A long, largely hydrophobic helical surface poses a chemical problem: a binder must cover its leucines, isoleucines and aromatic rings while accommodating the charged groups scattered among them. Here that surface belongs to a ribbon-helix-helix CopG domain-containing protein from Fusobacterium, and the binder is a 75-residue minibinder. All structures and effects on binding come from computer prediction, not from laboratory measurement.

Target sequence: MIKFTLRLTEDEKKKLDIKSNELGKSKNEVLRYLINNKLEDTKKEFDLLNELDNNYKELGFQIKKIGTVLNQINKNFYRGKNINIEEIEEVLEELWQSIKVSKE

Starting binder: LKKQIKEVEKQLKKAAKDREKLLKELYRRRGNGEDTSSILAQVKAVHKRINTLGKRYMRLKIKDFIERLRKRFNQ

Backbone model:
């Protein structure tokens, strides 16, 4: 049996006290039950939420990247450089292909 | 195209706000031991909508940029 100290907010302690009383189990028994029976469901939810958050952040990066590339092309265009529109279109198509998110 | 881009931007901002509201409600329900299954489904749906809108936004931005470059070279 491994021992460690757990710090809880006042609200978390109240919730644990309520559940302990409802079940007629000690706080330790309630916590061990959650670990043994609910932890896999909790991990699955956290993994999903982390995946969604990572995809959301990646999308934001992709949107910013497109804005940056378009701004760079626009600056070069007004400087009178790289005026071949077909080459610009090819670069932009390659950029789009490189940024696309996997689809089902 | 410029009008479509503004509309997609508006929809993205709303979806981002909806995402924040849904995440707050998810964590509130989780902290209270309430069932989260319906709110989790809504979180998944809003992320899917954001991905769709984001891809459309990026495609429209590139298309609009190319169209403006082509008009300049044709005039």
């Amino acid at each position: 049996m491994i021992k460690f100290t757990l710090r809880l907010t006042e609200d978390e302690k109240k919730k644990l006290d309520i559940k302990s009383n409802e079940l007629g189990k000690s706080k330790n028994e309630v916590l061990r039950y959650l670990i043994n029976n609910k932890l896999e469901d909790t991990k699955k939810e956290f993994d999903l939420l982390n995946e969604l958050d990572n995809n959301y952040k990646e999308l934001g990066f992709q949107i910013k990247k497109i804005g940056t590339v378009l701004n760079q092309i626009n600056k070069n265009f007004y400087r009178g450089k790289n005026i071949n529109i077909e080459e610009i279109e090819e670069v932009l198509e390659e950029l789009w292909q490189s940024i696309k998110v996997s689809k089902e | 195209l410029k009008k479509q881009i503004k509309e997609v931007e508006k929809q993205l901002k709303k979806a981002a706000k909806d995402r924040e509201k849904l995440l707050k409600e998810l964590y509130r329900r989780r902290g209270n031991g309430e069932d989260t299954s319906s709110i989790l489904a809504q979180v998944k749906a809003v992320h899917k909508r954001i991905n769709t809108l984001g891809k459309r936004y990026m495609r429209l931005k590139i298309k609009d940029f190319i169209e403006r470059l082509r008009k300049r070279f044709n005039q």

The binder's first helix faces the target around Glu45, Leu49 and Asp53, while its second runs from the target's Leu48 past Trp96 to Phe77 and Ile85. Each variant is built on the running best, initially this starting design.

Together, L26K, Y57N and R72F sharply reduce predicted affinity for the target. Originally, the binder's Leu26 rests on target Leu49, Tyr57 on target Ile63, and Arg72 on target Phe77 and Tyr78. The model cannot place the variant reliably. Putting polar groups against hydrocarbon may be costly, but no single replacement can be blamed.

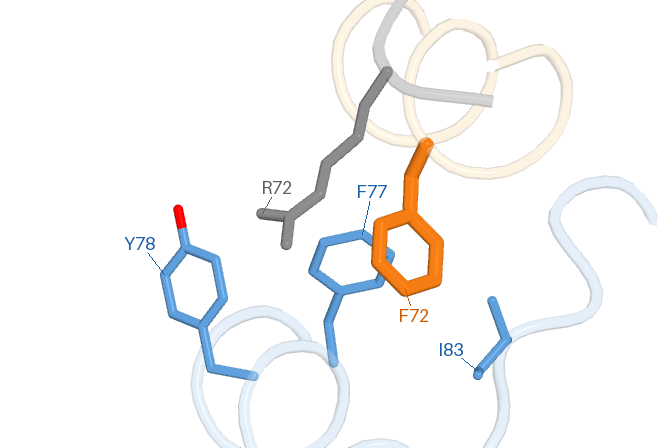
R72F laid onto the starting pose near target Phe77, Tyr78 and Ile83, with the old side chain gray, the new one orange and target residues blue. Here and below, any dashes link polar atoms that lie close in one sampled model; some don't hold up in repeat predictions, and the text doesn't count them.

Per the model, R30Y with M58I and L69R impairs recognition of the target. In the first helix, Tyr30 trades a salt bridge to target Glu45 for a hydrogen bond and touches target Phe46. In the second, Ile58 exchanges target Gln62 for Trp96, and Arg69 leaves target Ile88 to hydrogen-bond with Asn74. The lost ion pair and the new charge beside hydrophobic residues are both plausible costs.

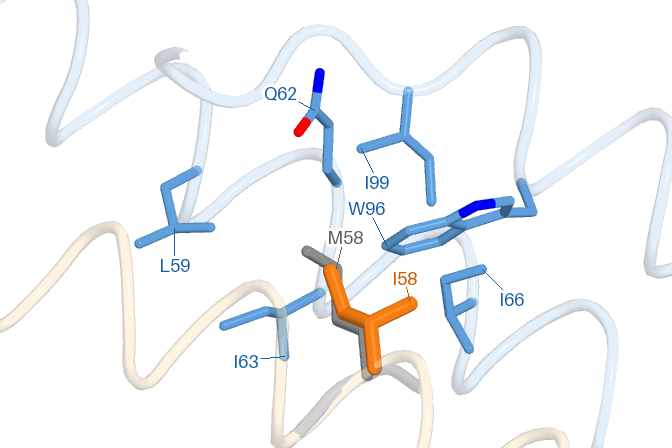
M58I among target Leu59, Gln62, Ile63, Ile66, Trp96 and Ile99.

For the binder carrying L69V, predicted association is on par with the running best. Leucine reaches the target's Phe77, Ile85 and Ile88, whereas the shorter valine keeps only Ile85. That extra reach apparently adds little, and Leu69 stays.

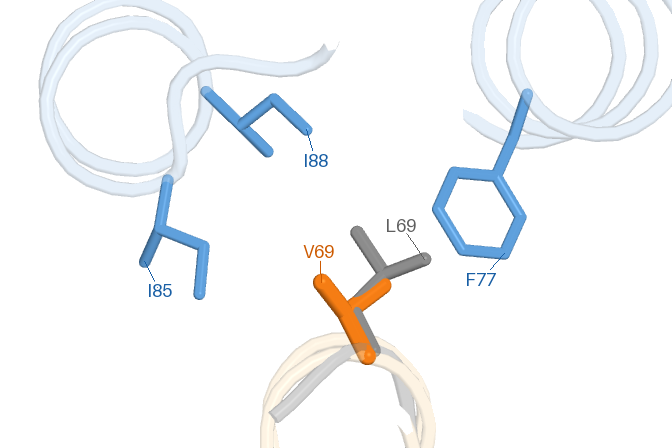
L69V beside target Phe77, Ile85 and Ile88.

In the variant combining R19I, R59Q and F73Y, the computed bond with the target is much weaker. The binder's Arg19 normally forms a salt bridge with target Asp53 and lies against Tyr56. Its Arg59 covers target Trp96, and its Phe73 meets target Phe77, Ile83 and Ile85. No dependable complex emerges, so the responsible change remains unclear.

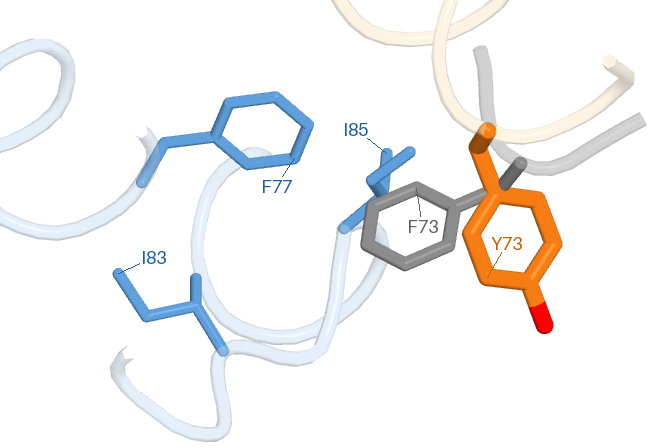
F73Y near target Phe77, Ile83 and Ile85.

The variant with I50F, M58W and F73I shows greatly reduced binding in the model. Phe50 spreads from target Tyr56 to Leu59, Gly60 and Ile63, and Trp58 gains a hydrogen bond to the backbone of target Gln62, while Ile73 loses target Ile83. Meanwhile, the binder's Ile62 parts from target Trp96, and its Phe65 and Ile66 from target Leu92. The larger rings may lever the helix out of its seat, so that new contacts come at the expense of existing ones.

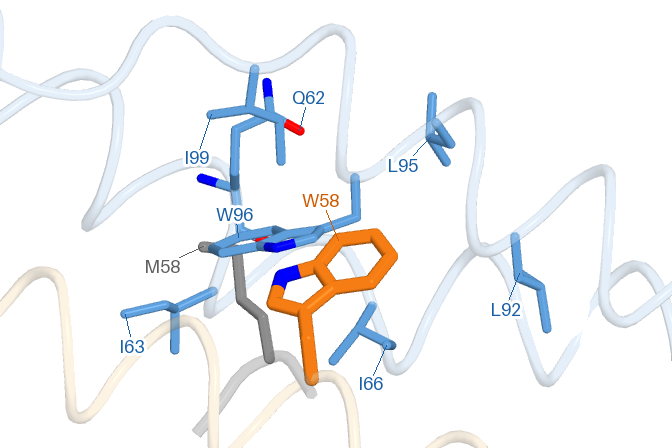
M58W among target Gln62, Ile63, Ile66, Leu92, Leu95, Trp96 and Ile99.

L23K, H47M and F65D leave the binder's predicted hold far looser, with no trustworthy placement. In the running best, Leu23 only grazes target Leu49, His47 meets target Leu52, and Phe65 nestles among target Leu70, Ile73, Asn74 and Leu92. Burying aspartate in that mostly oily site is a likely penalty, though it is not tested alone.

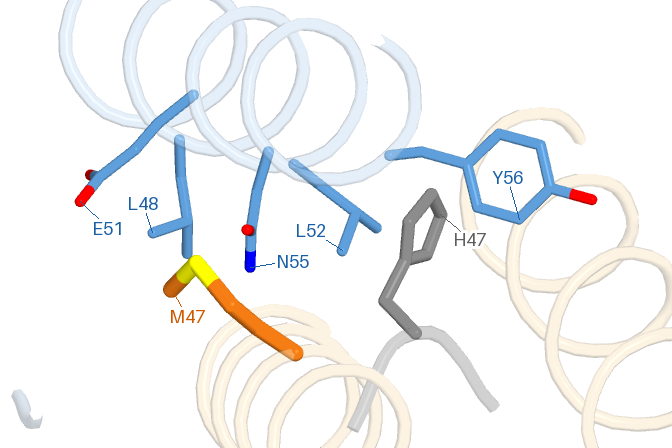
H47M near target Leu48, Glu51, Leu52, Asn55 and Tyr56.

The replacements R19Q, K44R and L69Y strongly reduce modelled affinity. They remove the charge facing target Asp53, alter the side chain lying on target Leu48, and introduce a ring beside target Phe77, Ile85 and Ile88. The variant's position is too uncertain to reveal new contacts.

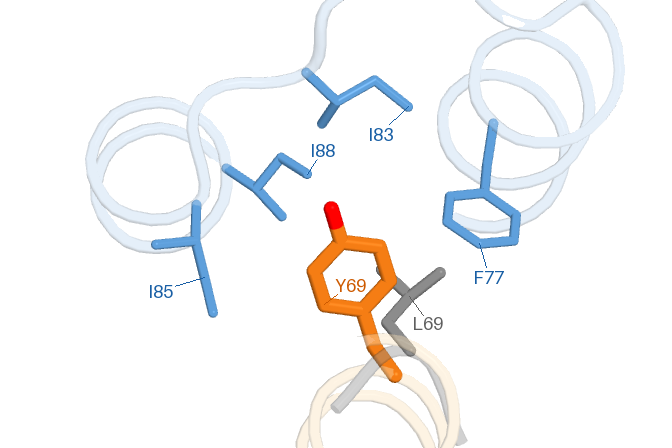
L69Y near target Phe77, Ile83, Ile85 and Ile88.

Per the model, R30K with M58Y and F65L severely impairs recognition, and the binder finds no convincing seat. Lys30 retains the charge that pairs with target Glu45. Tyr58, however, puts a rigid ring where flexible methionine fits against target Gln62, Ile63 and Ile66, and Leu65 offers less surface than phenylalanine. Either change in shape could be responsible.

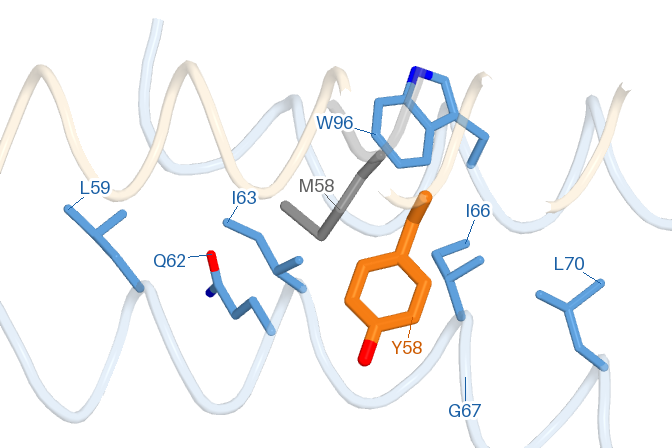
M58Y near target Leu59, Gln62, Ile63, Ile66, Leu70 and Trp96.

With Y57F, computed association matches the running best. Either ring lies against target Ile63, suggesting that the hydroxyl is dispensable. The binder keeps Tyr57.

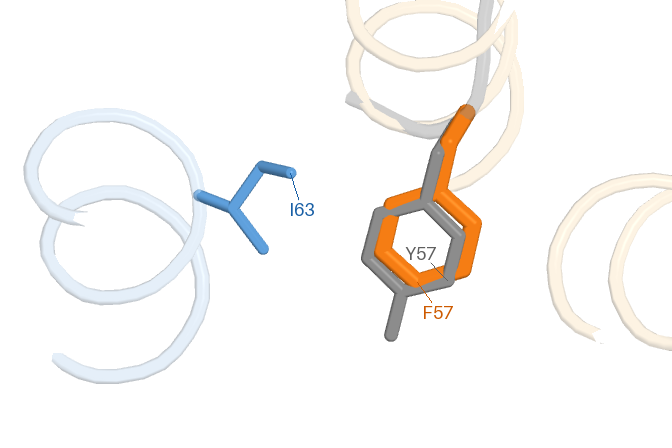
Y57F beside target Ile63.

In the K44R variant, the predicted bond is about as strong as in the running best. Both long side chains lean on target Leu48, presumably through their hydrocarbon stems. Lys44 stays, and K44R now looks an unlikely cause of the loss seen with R19Q and L69Y.

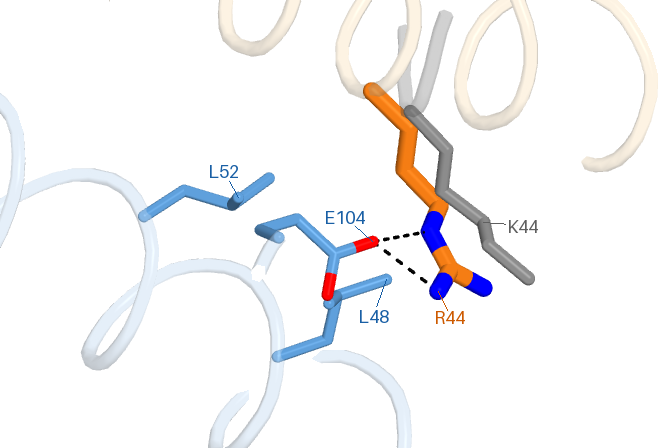
K44R near target Leu48, Leu52 and Glu104.

The variant carrying I50L, N51D and F73Y shows essentially unchanged binding in the prediction. Leu50 preserves the contact with target Tyr56, Asp51 remains at the fringe near target Leu59, and Tyr73 retains target Ile85 but loses Phe77 and Ile83. These changes are tolerated together, but none is carried forward.

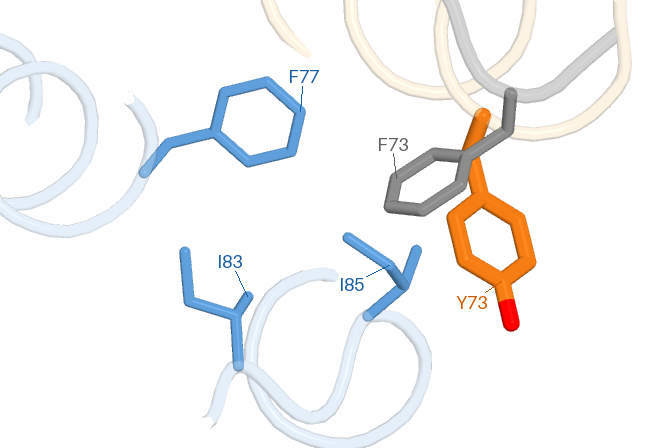
F73Y beside target Phe77, Ile83 and Ile85.

R19Q alone leaves the modelled hold much looser, and the complex is no longer well defined. Glutamine is polar, but it is shorter than arginine and cannot form a salt bridge with target Asp53. This replacement would suffice to explain the loss in the earlier variant containing it.

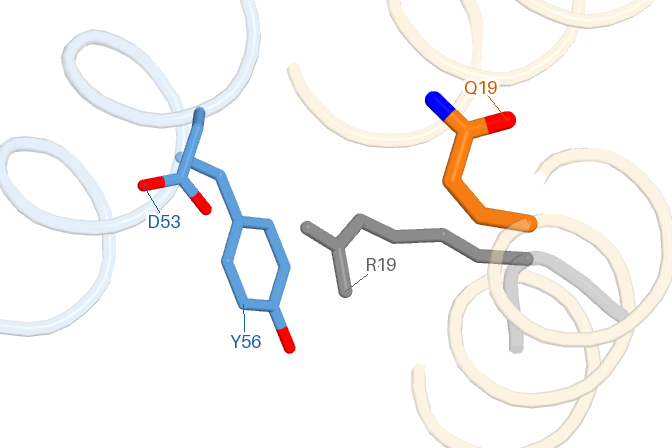
R19Q near target Asp53 and Tyr56.

The K55M substitution enhances predicted affinity. In the second helix, lysine touches target Val101 and Lys103, whereas methionine settles against Trp96, Ile99, Lys100 and Lys103. The binder's Arg59 also gains a salt bridge to target Glu93. A neutral, flexible chain probably suits this hydrophobic patch and avoids repulsion from the target's lysines. This variant becomes the running best.

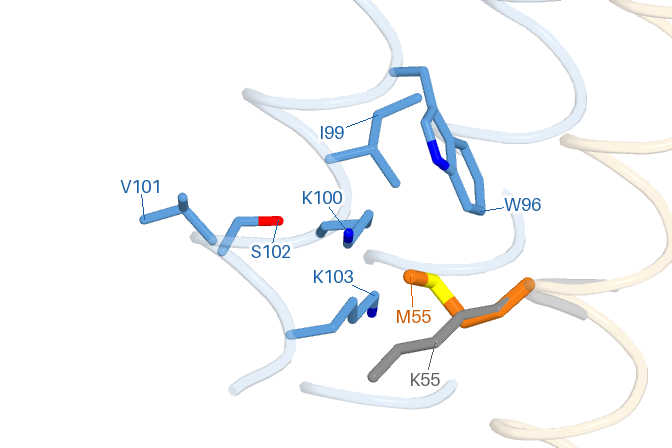
K55M beside target Trp96, Ile99, Lys100, Val101, Ser102 and Lys103.

Per the model, R19I badly impairs recognition, leaving the binder's position unresolved. Isoleucine could in principle offer hydrocarbon to target Tyr56, but it has no charge for Asp53. Since both a polar and a hydrophobic replacement fare poorly, arginine's combination of reach and charge seems to be what matters.

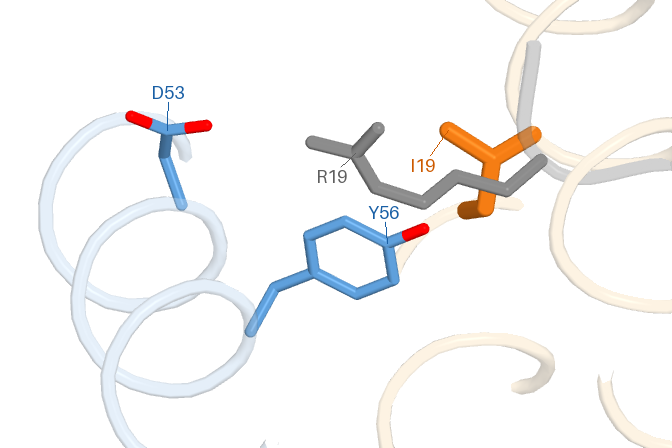
R19I laid onto the running best's pose near target Asp53 and Tyr56.

For the binder carrying N51Q, expected association is level with the running best. Asparagine merely brushes target Leu59 and Lys103, while the longer glutamine rests on Leu59 and hydrogen-bonds to the backbone of target Asn55. The new bond may only repay the cost of displacing water, and Asn51 stays.

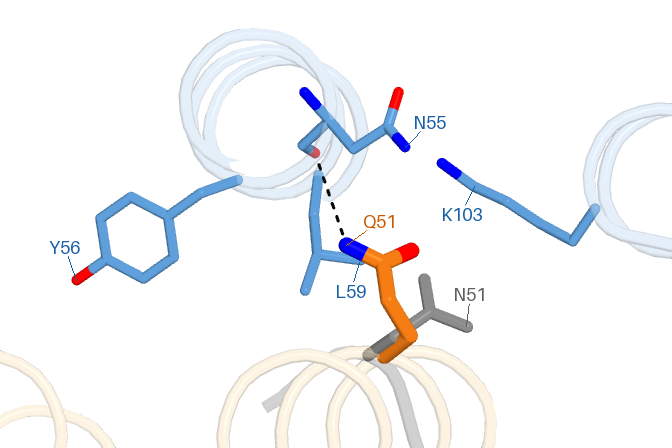
N51Q near target Asn55, Tyr56, Leu59 and Lys103.

In the variant with L26Y, K63D and F73Y, the predicted bond is stronger than in the running best. Tyr26 keeps leucine's contact with target Leu49, adds Phe46 and hydrogen-bonds to Glu45. Tyr73 meets target Phe77, Ile83 and Ile85, where phenylalanine in the running best reaches only Ile85. Neither lysine nor aspartate at binder position 63 makes a lasting contact. Broader aromatic coverage may explain the gain, although no replacement is isolated. All three are carried forward.

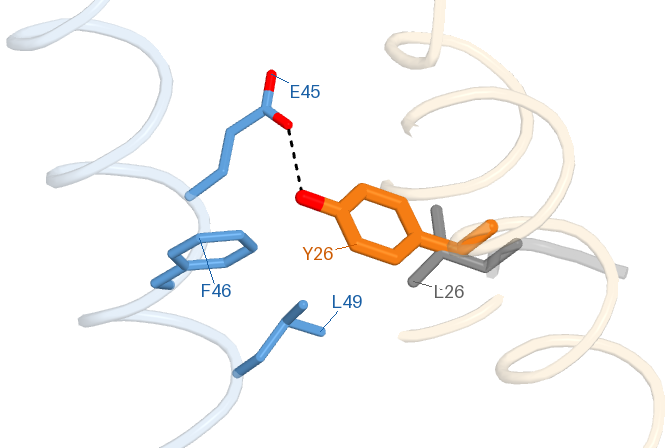
L26Y beside target Glu45, Phe46 and Leu49.

The R70H variant shows about the same computed binding. Histidine preserves the contact with target Ile85 and turns the salt bridge to target Glu89 into a hydrogen bond, with some packing against it. A full charge seems optional here, but Arg70 remains.

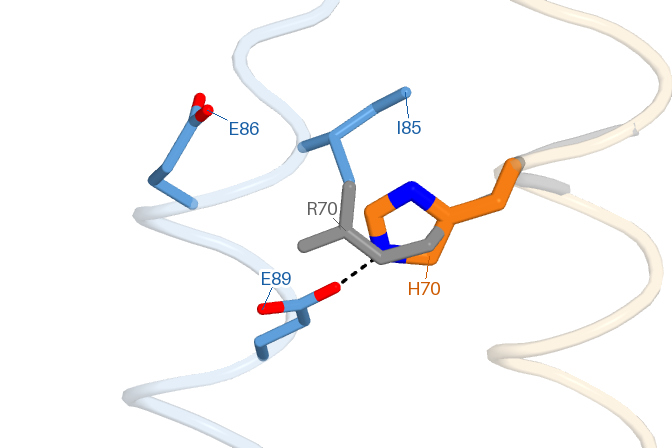
R70H near target Ile85, Glu86 and Glu89.

A16Q, Y26F and R68N leave the predicted hold much as it was. Gln16 makes fuller contact with target Tyr56 than alanine does, and binder position 68 still has no regular partner. Phe26 loses target Phe46 and the hydrogen bond to Glu45, yet lies against Glu45 and Leu49. The hydroxyl may be unnecessary, or Gln16 may compensate. These replacements are not kept.

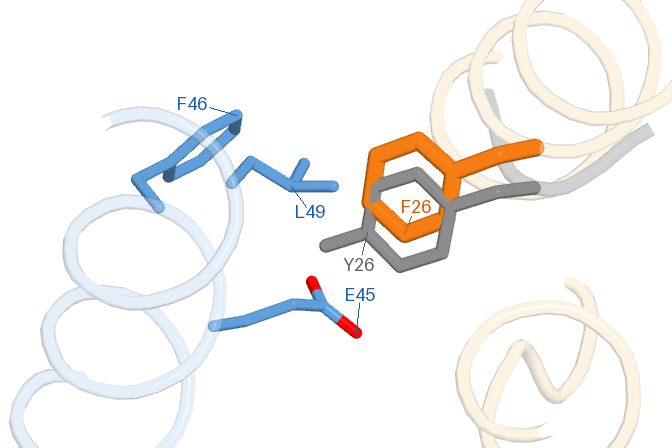
Y26F beside target Glu45, Phe46 and Leu49.

The best design overall therefore carries L26Y, K55M, K63D and F73Y. It has a confidently modelled interface and is predicted to bind far better than the start.

Final binder: LKKQIKEVEKQLKKAAKDREKLLKEYYRRRGNGEDTSSILAQVKAVHKRINTLGMRYMRLKIDDFIERLRKRYNQ

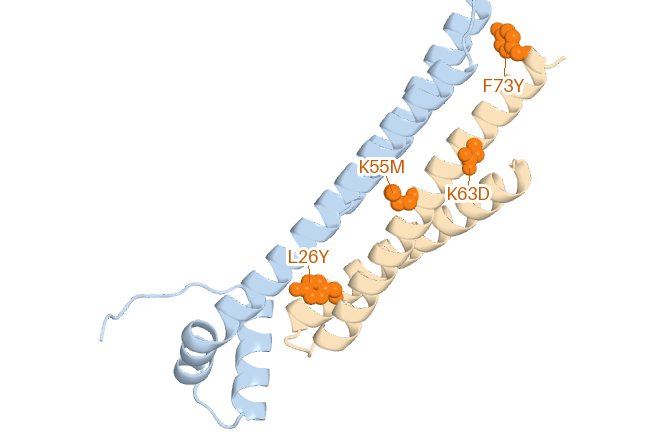
The final complex, with the target pale blue, the binder pale orange and side chains that differ from the start as orange spheres.

For this target, the predictions favor a hydrophobic second helix supported by well-placed charges. The clearest preferences are arginine at binder position 19, facing target Asp53 and Tyr56, and methionine over lysine at position 55, beside target Trp96 and Ile99. The binder's Met58, Ile62, Phe65 and Ile66 form the core against target Ile63, Ile66, Leu70, Leu92 and Trp96. Tyrosines at binder positions 26 and 73 cover the two ends, though their benefit appears only jointly with K63D. The binder's Arg30, Arg59 and Arg70 pair with target Glu45, Glu93 and Glu89, respectively, and conservative replacements at binder positions 44, 51, 57 and 69 make little predicted difference.

Above all, the predictions argue against giving up the binder's Arg19. More tentatively, since the evidence comes from combined replacements, they disfavor bulky rings at binder position 58, a smaller or charged residue at 65, and added contacts that unseat the core.